# Refining a minibinder for a bacterial anti-sigma factor antagonist

Target, the anti-sigma factor antagonist: MMFSKTVEGDAIRIEISGQLDSMTAPELRPSFEALLQENPKRIVLDLSGLRLIDSSGVGAIVSLFKQVRAAGGAFEVVGVQGQPRSIFQVLRLDRVFNIA

Starting minibinder: SSSSLSPKEILEKAKRLLRKAVESLENGDEEAEEDFEDLEEFLEKNNLDYIIRLIREYKESVKKGKRISGKEFLENIEDIMDVQYIEEVEEQQ

Modelled complex:
């Protein structure tokens, strides 16, 4: 699992690739906590490199989404494909995240 | 009991049933299967059936000896229910 953060204008772009599951999701928590302390105005979460996700991974993303939105920030998910796309569709998160 | 629960009351009852079922499974209680049946029945009747897939994956994970903590699972699934509830309320306005 690879994580990167880039400031792009008024947005912070977060890239996650590989596998996001109960074994790897805890690796994101310090980074997500630090991100939330910045009170970001807009997050673009790029999942184009994500190959596998389970409910732990979904939970980590949903938790971040909730906290960014509760603080008034915007949150977008882009590039989701393959197994992660199927999981988001089953959980009706495609509507929450506006995924085509 | 109430047969006409508000959307918020439905969400909170679903969370209570979920917590009860996860606790009984984690403790090895013999009523665990009944608790999951009660939970799944309530979810089905209240248009929360999309959650049942996550519940069955969790039960299978515990059965195989690979698992997340029950508390972590609860936090994750309750967050999913929260965002779905918010989205559905907004669509009905």
């Amino acid at each position: 699992m690879m994580f990167s953060k880039t400031v792009e204008g008024d947005a912070i772009r977060i890239e996650i690739s590989g596998q996001l599951d109960s074994m790897t999701a805890p690796e994101l928590r310090p980074s997500f906590e630090a991100l939330l302390q910045e009170n970001p105005k807009r997050i673009v979460l790029d999942l184009s490199g994500l190959r596998l996700i389970d409910s732990s991974g979904v939970g980590a993303i949903v938790s971040l989404f909730k906290q960014v939105r509760a603080a008034g920030g915007a949150f977008e998910v882009v590039g989701v494909q393959g197994q992660p796309r199927s999981i988001f569709q089953v959980l009706r998160l495609d509507r929450v995240f506006n995924i085509a | 009991s109430s047969s006409s629960l508000s959307p918020k009351e439905i969400l909170e009852k679903a969370k209570r049933l979920l917590r009860k079922a996860v606790e009984s499974l984690e403790n090895g209680d013999e009523e665990a299967e009944e608790d999951f049946e009660d939970l799944e029945e309530f979810l089905e009747k209240n248009n929360l059936d999309y959650i049942i897939r996550l519940i069955r994956e969790y039960k299978e994970s515990v059965k195989k000896g690979k698992r997340i903590s029950g508390k972590e699972f609860l936090e994750n699934i309750e967050d999913i229910m929260d965002v779905q509830y918010i989205e559905e309320v907004e669509e009905q306005q």

Every structure here, and every gain, loss or tie in binding, is a computational estimate rather than a measurement.

## Mutant 1: Y50K + N76T

In helix 3 of the binder, Tyr50 rests against the target's Leu91 and Arg92; in helix 4, Asn76 meets target Gly59. Do these swaps tighten or loosen the modelled complex?

Prediction: They loosen it, so the starting design remains the parent, the best so far.

Thr76 still meets Gly59, but Lys50 shifts to target Val90. Lysine may be a poor substitute for a ring beside the positively charged Arg92.

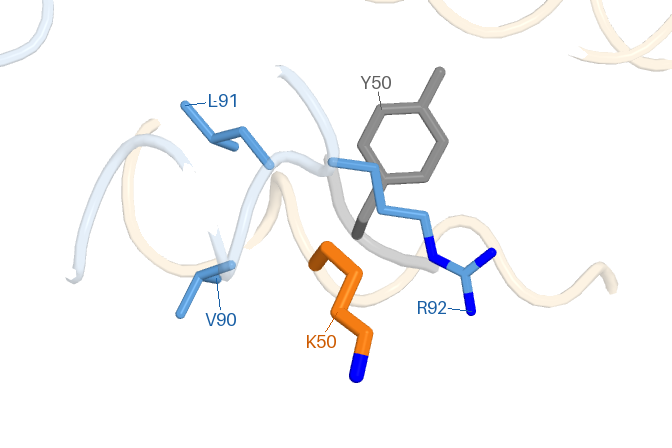
Y50K beside target Val90, Leu91 and Arg92, with the old side chain gray, the new one orange and target residues blue. In every panel, a dashed line is a polar contact in that particular model; some don't hold up in repeat predictions, and the text doesn't count them.

## Mutant 2: I68S + V83L

The binder's loop residue Ile68 grazes target Ser56, while Val83, in helix 4, nestles among target Val62, Phe65, Lys66 and Val96. Is complex formation favored or disfavored?

Prediction: Disfavored.

Ser68 makes no lasting contact, and Leu83 loses Val96. The longer leucine may fit this hydrophobic pocket less well.

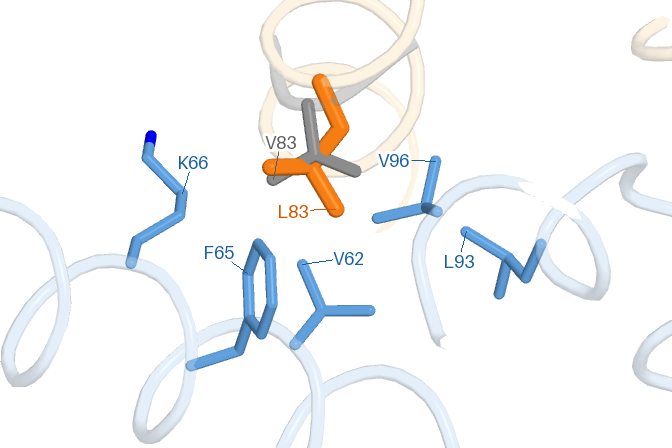
V83L with target Val62, Phe65, Lys66, Leu93 and Val96.

## Mutant 3: L54P + V83K

Binder Leu54, in helix 3, touches target Leu91, and Val83 occupies its pocket. Is this pair of swaps favorable for binding?

Prediction: No, strongly unfavorable.

The binder can no longer be placed reliably on the target. Proline disrupts helices and lysine brings charge into a greasy site, so either could be responsible.

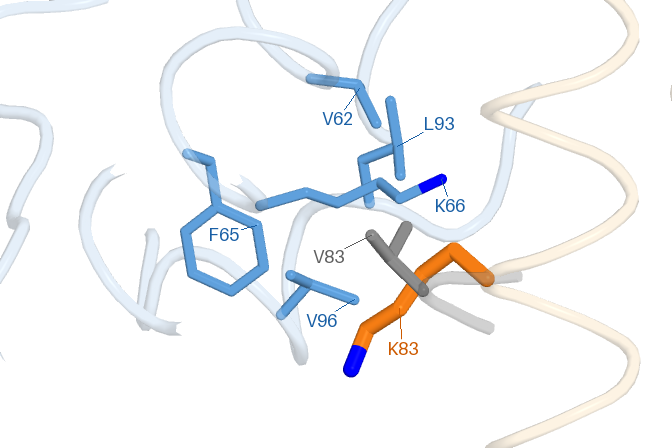
V83K with target Val62, Phe65, Lys66, Leu93 and Val96.

## Mutant 4: D79L + I80F

In binder helix 4, Asp79 forms a salt bridge with target Lys66, and Ile80 lies against target Val58 and Val62. With both replaced, should binding drop?

Prediction: Yes, it drops.

Leu79 trades the bridge for contact with target Val62 and Ser63, and Phe80 extends to Gly59 and Leu91. Other contacts vanish, including binder Gln84's hydrogen bond to the Leu91 backbone, suggesting that the added bulk displaces the helix.

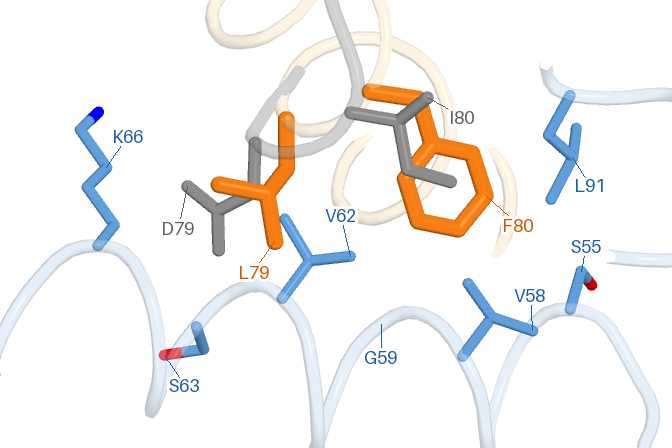
I80F + D79L with target residues including Val58, Val62, Lys66 and Leu91.

## Mutant 5: R53W + E87Y

Arg53, in binder helix 3, only brushes target Val90; Glu87, in helix 4, touches target Val96. Does binding get better or worse?

Prediction: Better, most likely. This mutant becomes the parent.

Trp53 covers the target's Ile87, Val90 and Leu91, while binder Tyr87 lies against target Arg95 and Val96. Both rings plausibly bury hydrophobic surface better than the charged residues did. Binder Glu57 also gains a hydrogen bond to target Ser55.

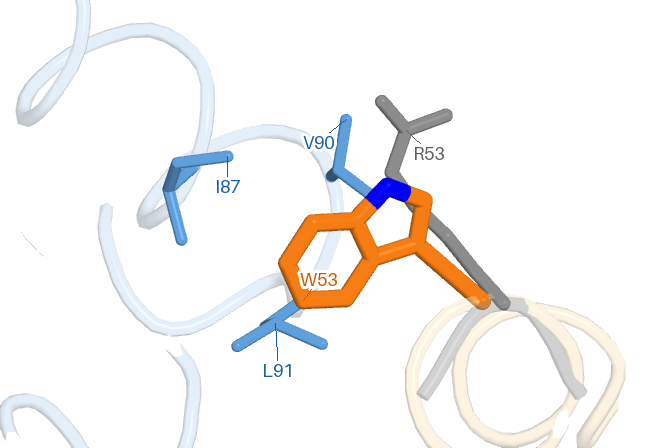
R53W with target Ile87, Val90 and Leu91.

## Mutant 6: N47H + R67Q

Both positions are in binder loops. Asn47 makes a backbone hydrogen bond with target Arg92, and Arg67 touches target Met23. Does the modelled complex tighten or loosen?

Prediction: Neither; it is about the same, and the parent stays.

His47 only skims Arg92, and Gln67 has no stable partner. These loop contacts appear dispensable.

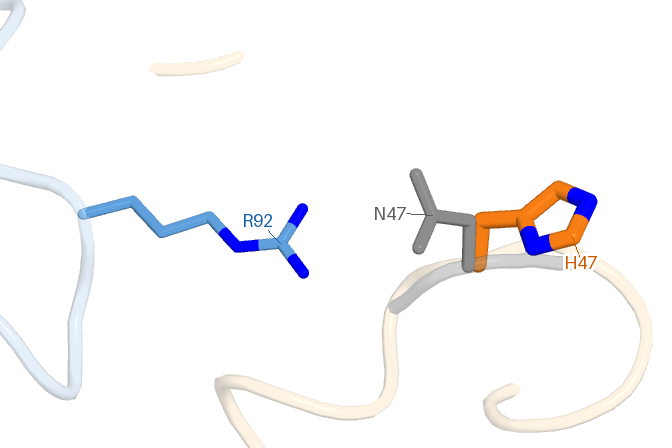
N47H beside target Arg92.

## Mutant 7: I80M + Y87D

Binder Ile80 sits against target Val58 and Val62, and Tyr87 against target Arg95 and Val96. Do the swaps favor complex formation?

Prediction: No, they disfavor it.

Met80 keeps both valines, but Asp87 retains only Val96, and binder Glu57 loses its bond to the target's Ser55 backbone. Losing the ring may be the cost, though methionine's flexibility could contribute.

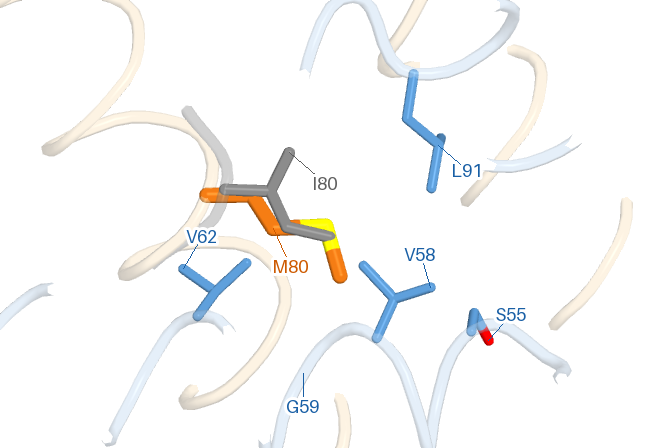
I80M with target Ser55, Val58, Gly59, Val62 and Leu91.

## Mutant 8: L54V + I80S

Binder Leu54 now contacts target Ser55 and Leu91, while Ile80 covers target Val58 and Val62. Is this change favorable for binding?

Prediction: No, it is very unfavorable.

Val54 keeps the same partners, but Ser80 hardly reaches Val62 and leaves Val58 altogether. A small polar residue over these hydrophobic side chains is the likelier culprit.

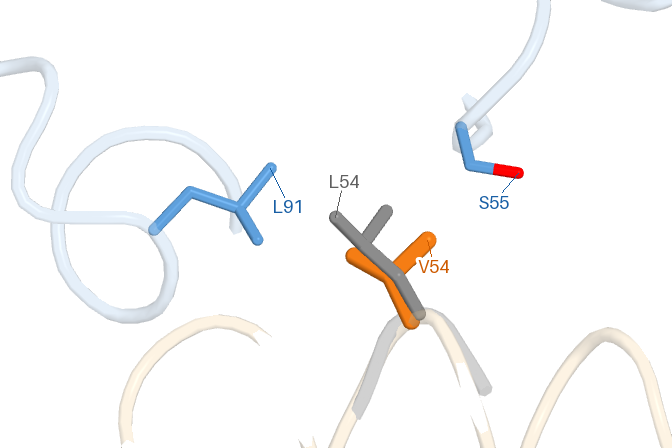
L54V with target Ser55 and Leu91.

## Mutant 9: I86E + E91Q

Neither Ile86 nor Glu91, both in binder helix 4, has a persistent target contact. Suppose both are swapped: does binding fall?

Prediction: No, it rises, and both swaps are carried forward.

The new residues also stay clear of the target, so contacts do not explain the gain.

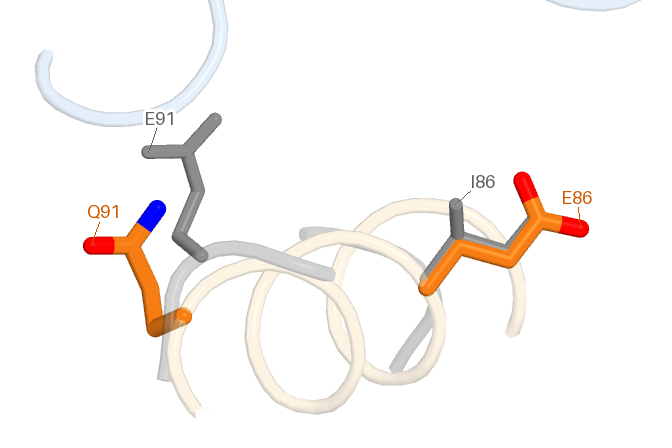
I86E + E91Q, with no target residue near enough to draw.

## Mutant 10: D35Y + Q84N

Asp35, in binder helix 2, has no regular target partner. Gln84, in helix 4, touches target Arg92 and hydrogen-bonds to Arg95 and the backbones of Leu91 and Arg92. Is binding better or worse?

Prediction: Probably better, giving a new parent.

Asn84 keeps the Leu91 and Arg95 bonds but releases Arg92, and Tyr35 makes no steady contact. The shorter amide may fit more comfortably, though neither swap is tested alone.

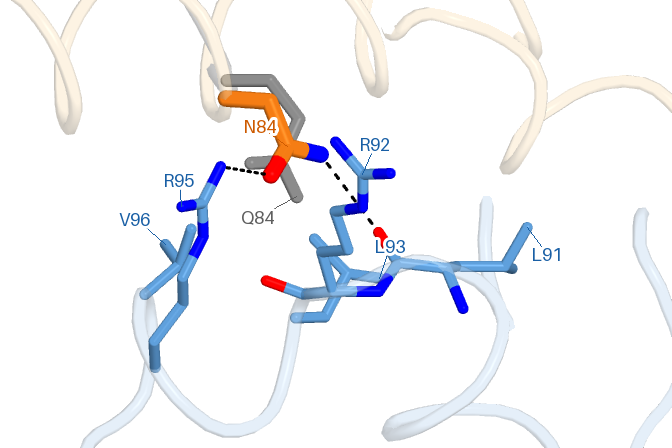
Q84N with target Leu91, Arg92, Leu93, Arg95 and Val96.

## Mutant 11: Y50L + D79Q

Binder Tyr50 leans on target Leu91 and Arg92, and Asp79 pairs with target Lys66. Is the modelled complex tighter or looser after these swaps?

Prediction: Looser.

Leu50 keeps both partners, while Gln79 touches target Ser63 and Lys66 without a salt bridge. The missing ring, the missing charge or both may matter.

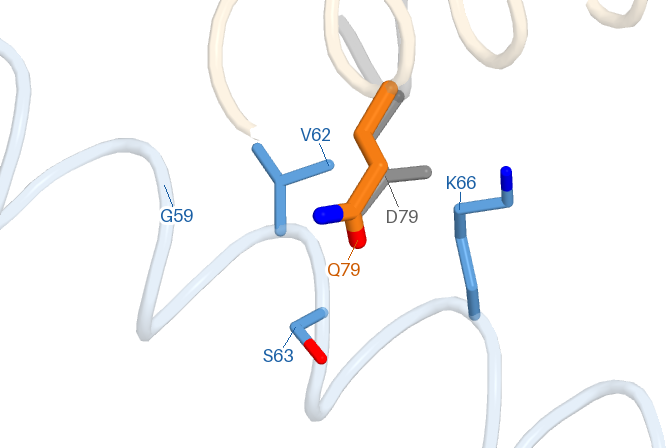
D79Q with target Gly59, Val62, Ser63 and Lys66.

## Mutant 12: E57N + Y87Q

Glu57, in binder helix 3, hydrogen-bonds to target Ser55 but sits near the like-charged target Asp54. Binder Tyr87 contacts target Arg95 and Val96. Is complex formation favored or disfavored?

Prediction: Disfavored.

Asn57 avoids the repulsion but gives up the Ser55 bonds, probably because it is too short. Gln87 keeps tyrosine's partners while offering them no flat ring.

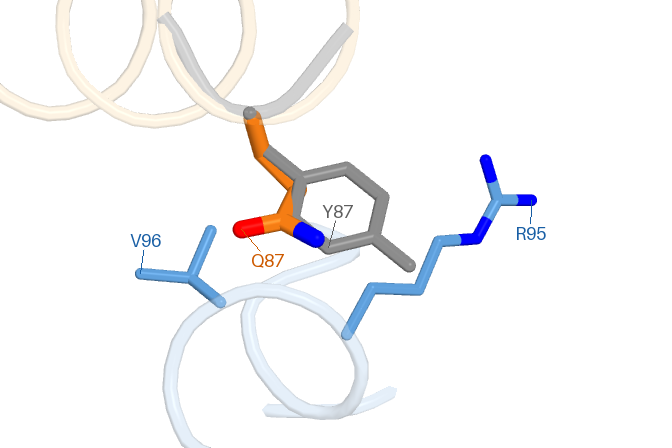
Y87Q with target Arg95 and Val96.

## Mutant 13: I68V + Y87I

Binder Ile68 lightly touches target Ser56, and Tyr87 rests on target Arg95 and Val96. Are these swaps favorable for binding?

Prediction: No, unfavorable.

Val68 loses its faint contact, Ile87 reaches the same residues as tyrosine, and binder Trp53 slips off target Leu91. Hydrophobicity alone may not be enough at binder position 87.

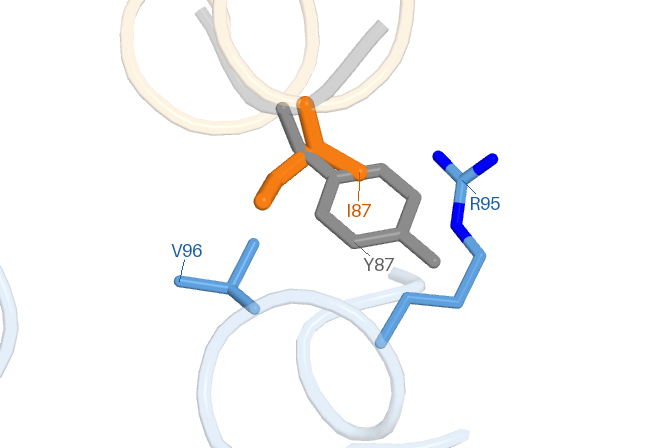
Y87I with target Arg95 and Val96.

## Mutant 14: D49Y + D79V

Asp49, in binder helix 3, forms a salt bridge with target Arg92, as Asp79 does with target Lys66. Assuming both swaps are made, does binding drop?

Prediction: No, it stays about level, and the parent is kept.

Tyr49 finds no lasting partner, and Val79 contacts target Val62. Binder Glu86 now pairs with Lys66, which may compensate. Neither original bridge looks essential.

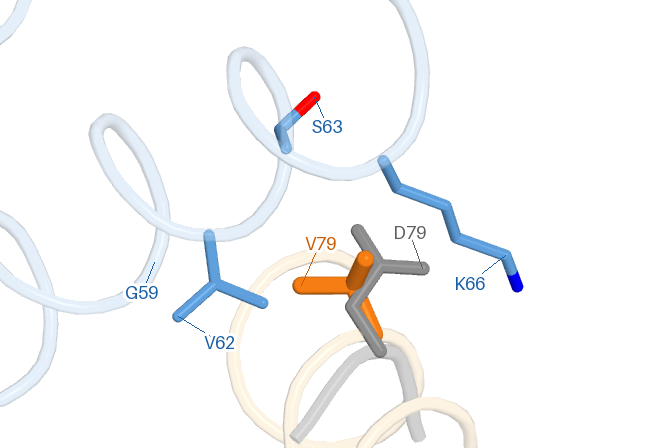
D79V with target Gly59, Val62, Ser63 and Lys66.

## Mutant 15: V83A + N84A

Binder Val83 fills the pocket of target Val62, Phe65, Lys66 and Val96, and Asn84 bonds to target Leu91 and Arg95. Does binding improve or worsen?

Prediction: Most likely it gets much worse.

Both alanines make only glancing contacts, and binder Ile80 shifts from target Val62 to Leu91. An underfilled pocket and lost hydrogen bonds probably share the blame.

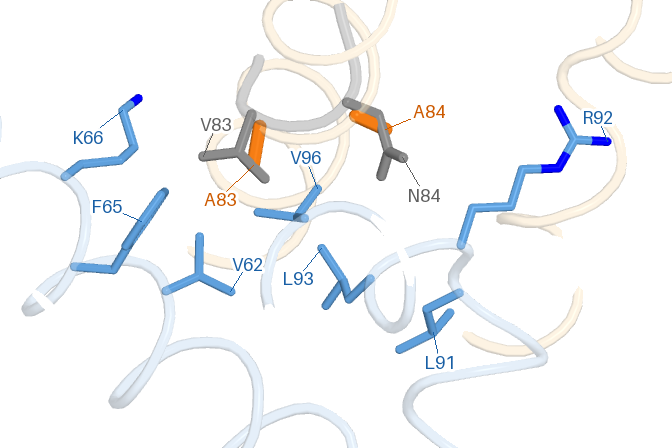
V83A + N84A with target residues including Val62, Phe65, Leu91, Arg95 and Val96.

## Mutant 16: E57Y + Y87K

Binder Glu57 bonds to target Ser55, while Tyr87 lies along target Arg95 and Val96. Do these swaps tighten or loosen the modelled complex?

Prediction: They loosen it.

Tyr57 merely brushes target Asp54 and Ser55, without the hydrogen bonds. Lys87 keeps tyrosine's neighbors, but a positive charge is probably a poor match for Arg95.

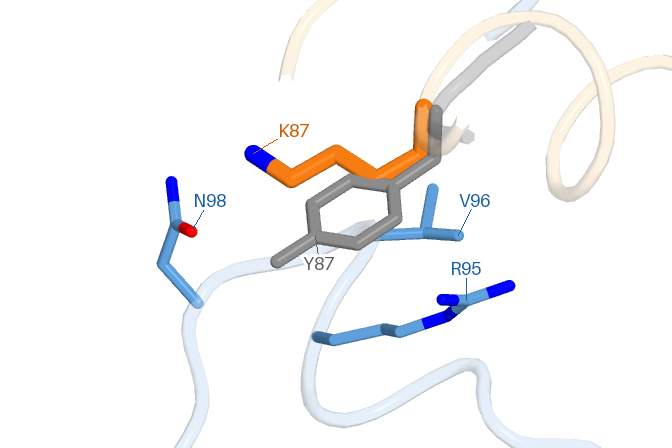
Y87K with target Arg95, Val96 and Asn98.

## Mutant 17: D79P + N84F

Binder Asp79 pairs with target Lys66, and Asn84 hydrogen-bonds to target Arg95 and the Leu91 backbone. Is complex formation favored?

Prediction: No, it is heavily disfavored.

Pro79 makes only faint contacts and likely distorts helix 4. Phe84 touches target Arg92 but cannot replace asparagine's hydrogen bonds.

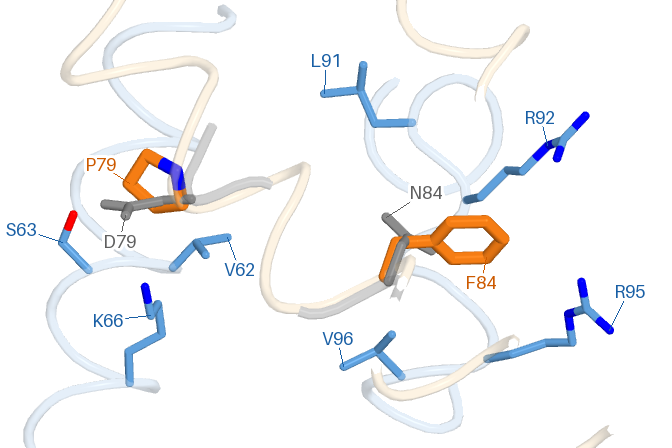
N84F + D79P with target residues including Lys66, Leu91, Arg92 and Arg95.

## What this target wants

The best design is mutant 10, carrying D35Y + R53W + Q84N + I86E + E87Y + E91Q. It is predicted to bind far better than the start, with a confidently modelled interface.

Final sequence: SSSSLSPKEILEKAKRLLRKAVESLENGDEEAEEYFEDLEEFLEKNNLDYIIWLIREYKESVKKGKRISGKEFLENIEDIMDVNYEYEVEQQQ

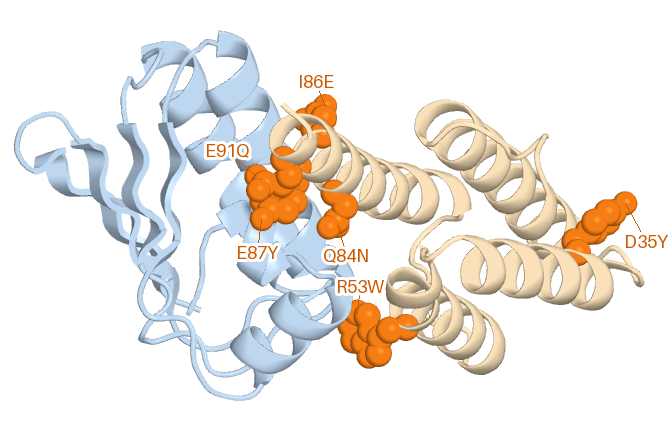
The final complex, with the target pale blue, the binder pale orange and side chains that differ from the start as orange spheres.

The predictions favor a hydrophobic center supplied by binder helices 3 and 4, though paired swaps leave each residue's share uncertain. Binder Ile80 covers target Val58 and Val62, Val83 fits the pocket by target Phe65, and Leu54 meets target Leu91. Aromatic rings suit the flanks: binder Tyr50 and Trp53 around target Leu91, and Tyr87 against target Arg95 and Val96.

They also favor hydrogen bonds from a short amide at binder position 84 to target Leu91 and Arg95, and from binder Glu57 to target Ser55. Acidic binder residues complement the target's Lys66, Arg69, Arg92 and Arg95, although individual salt bridges seem replaceable.

The models argue against prolines in the contact helices, polar or resized side chains at binder positions 80 and 83, and giving up the rings at 50 and 87 or the hydrogen bonds at 57 and 84.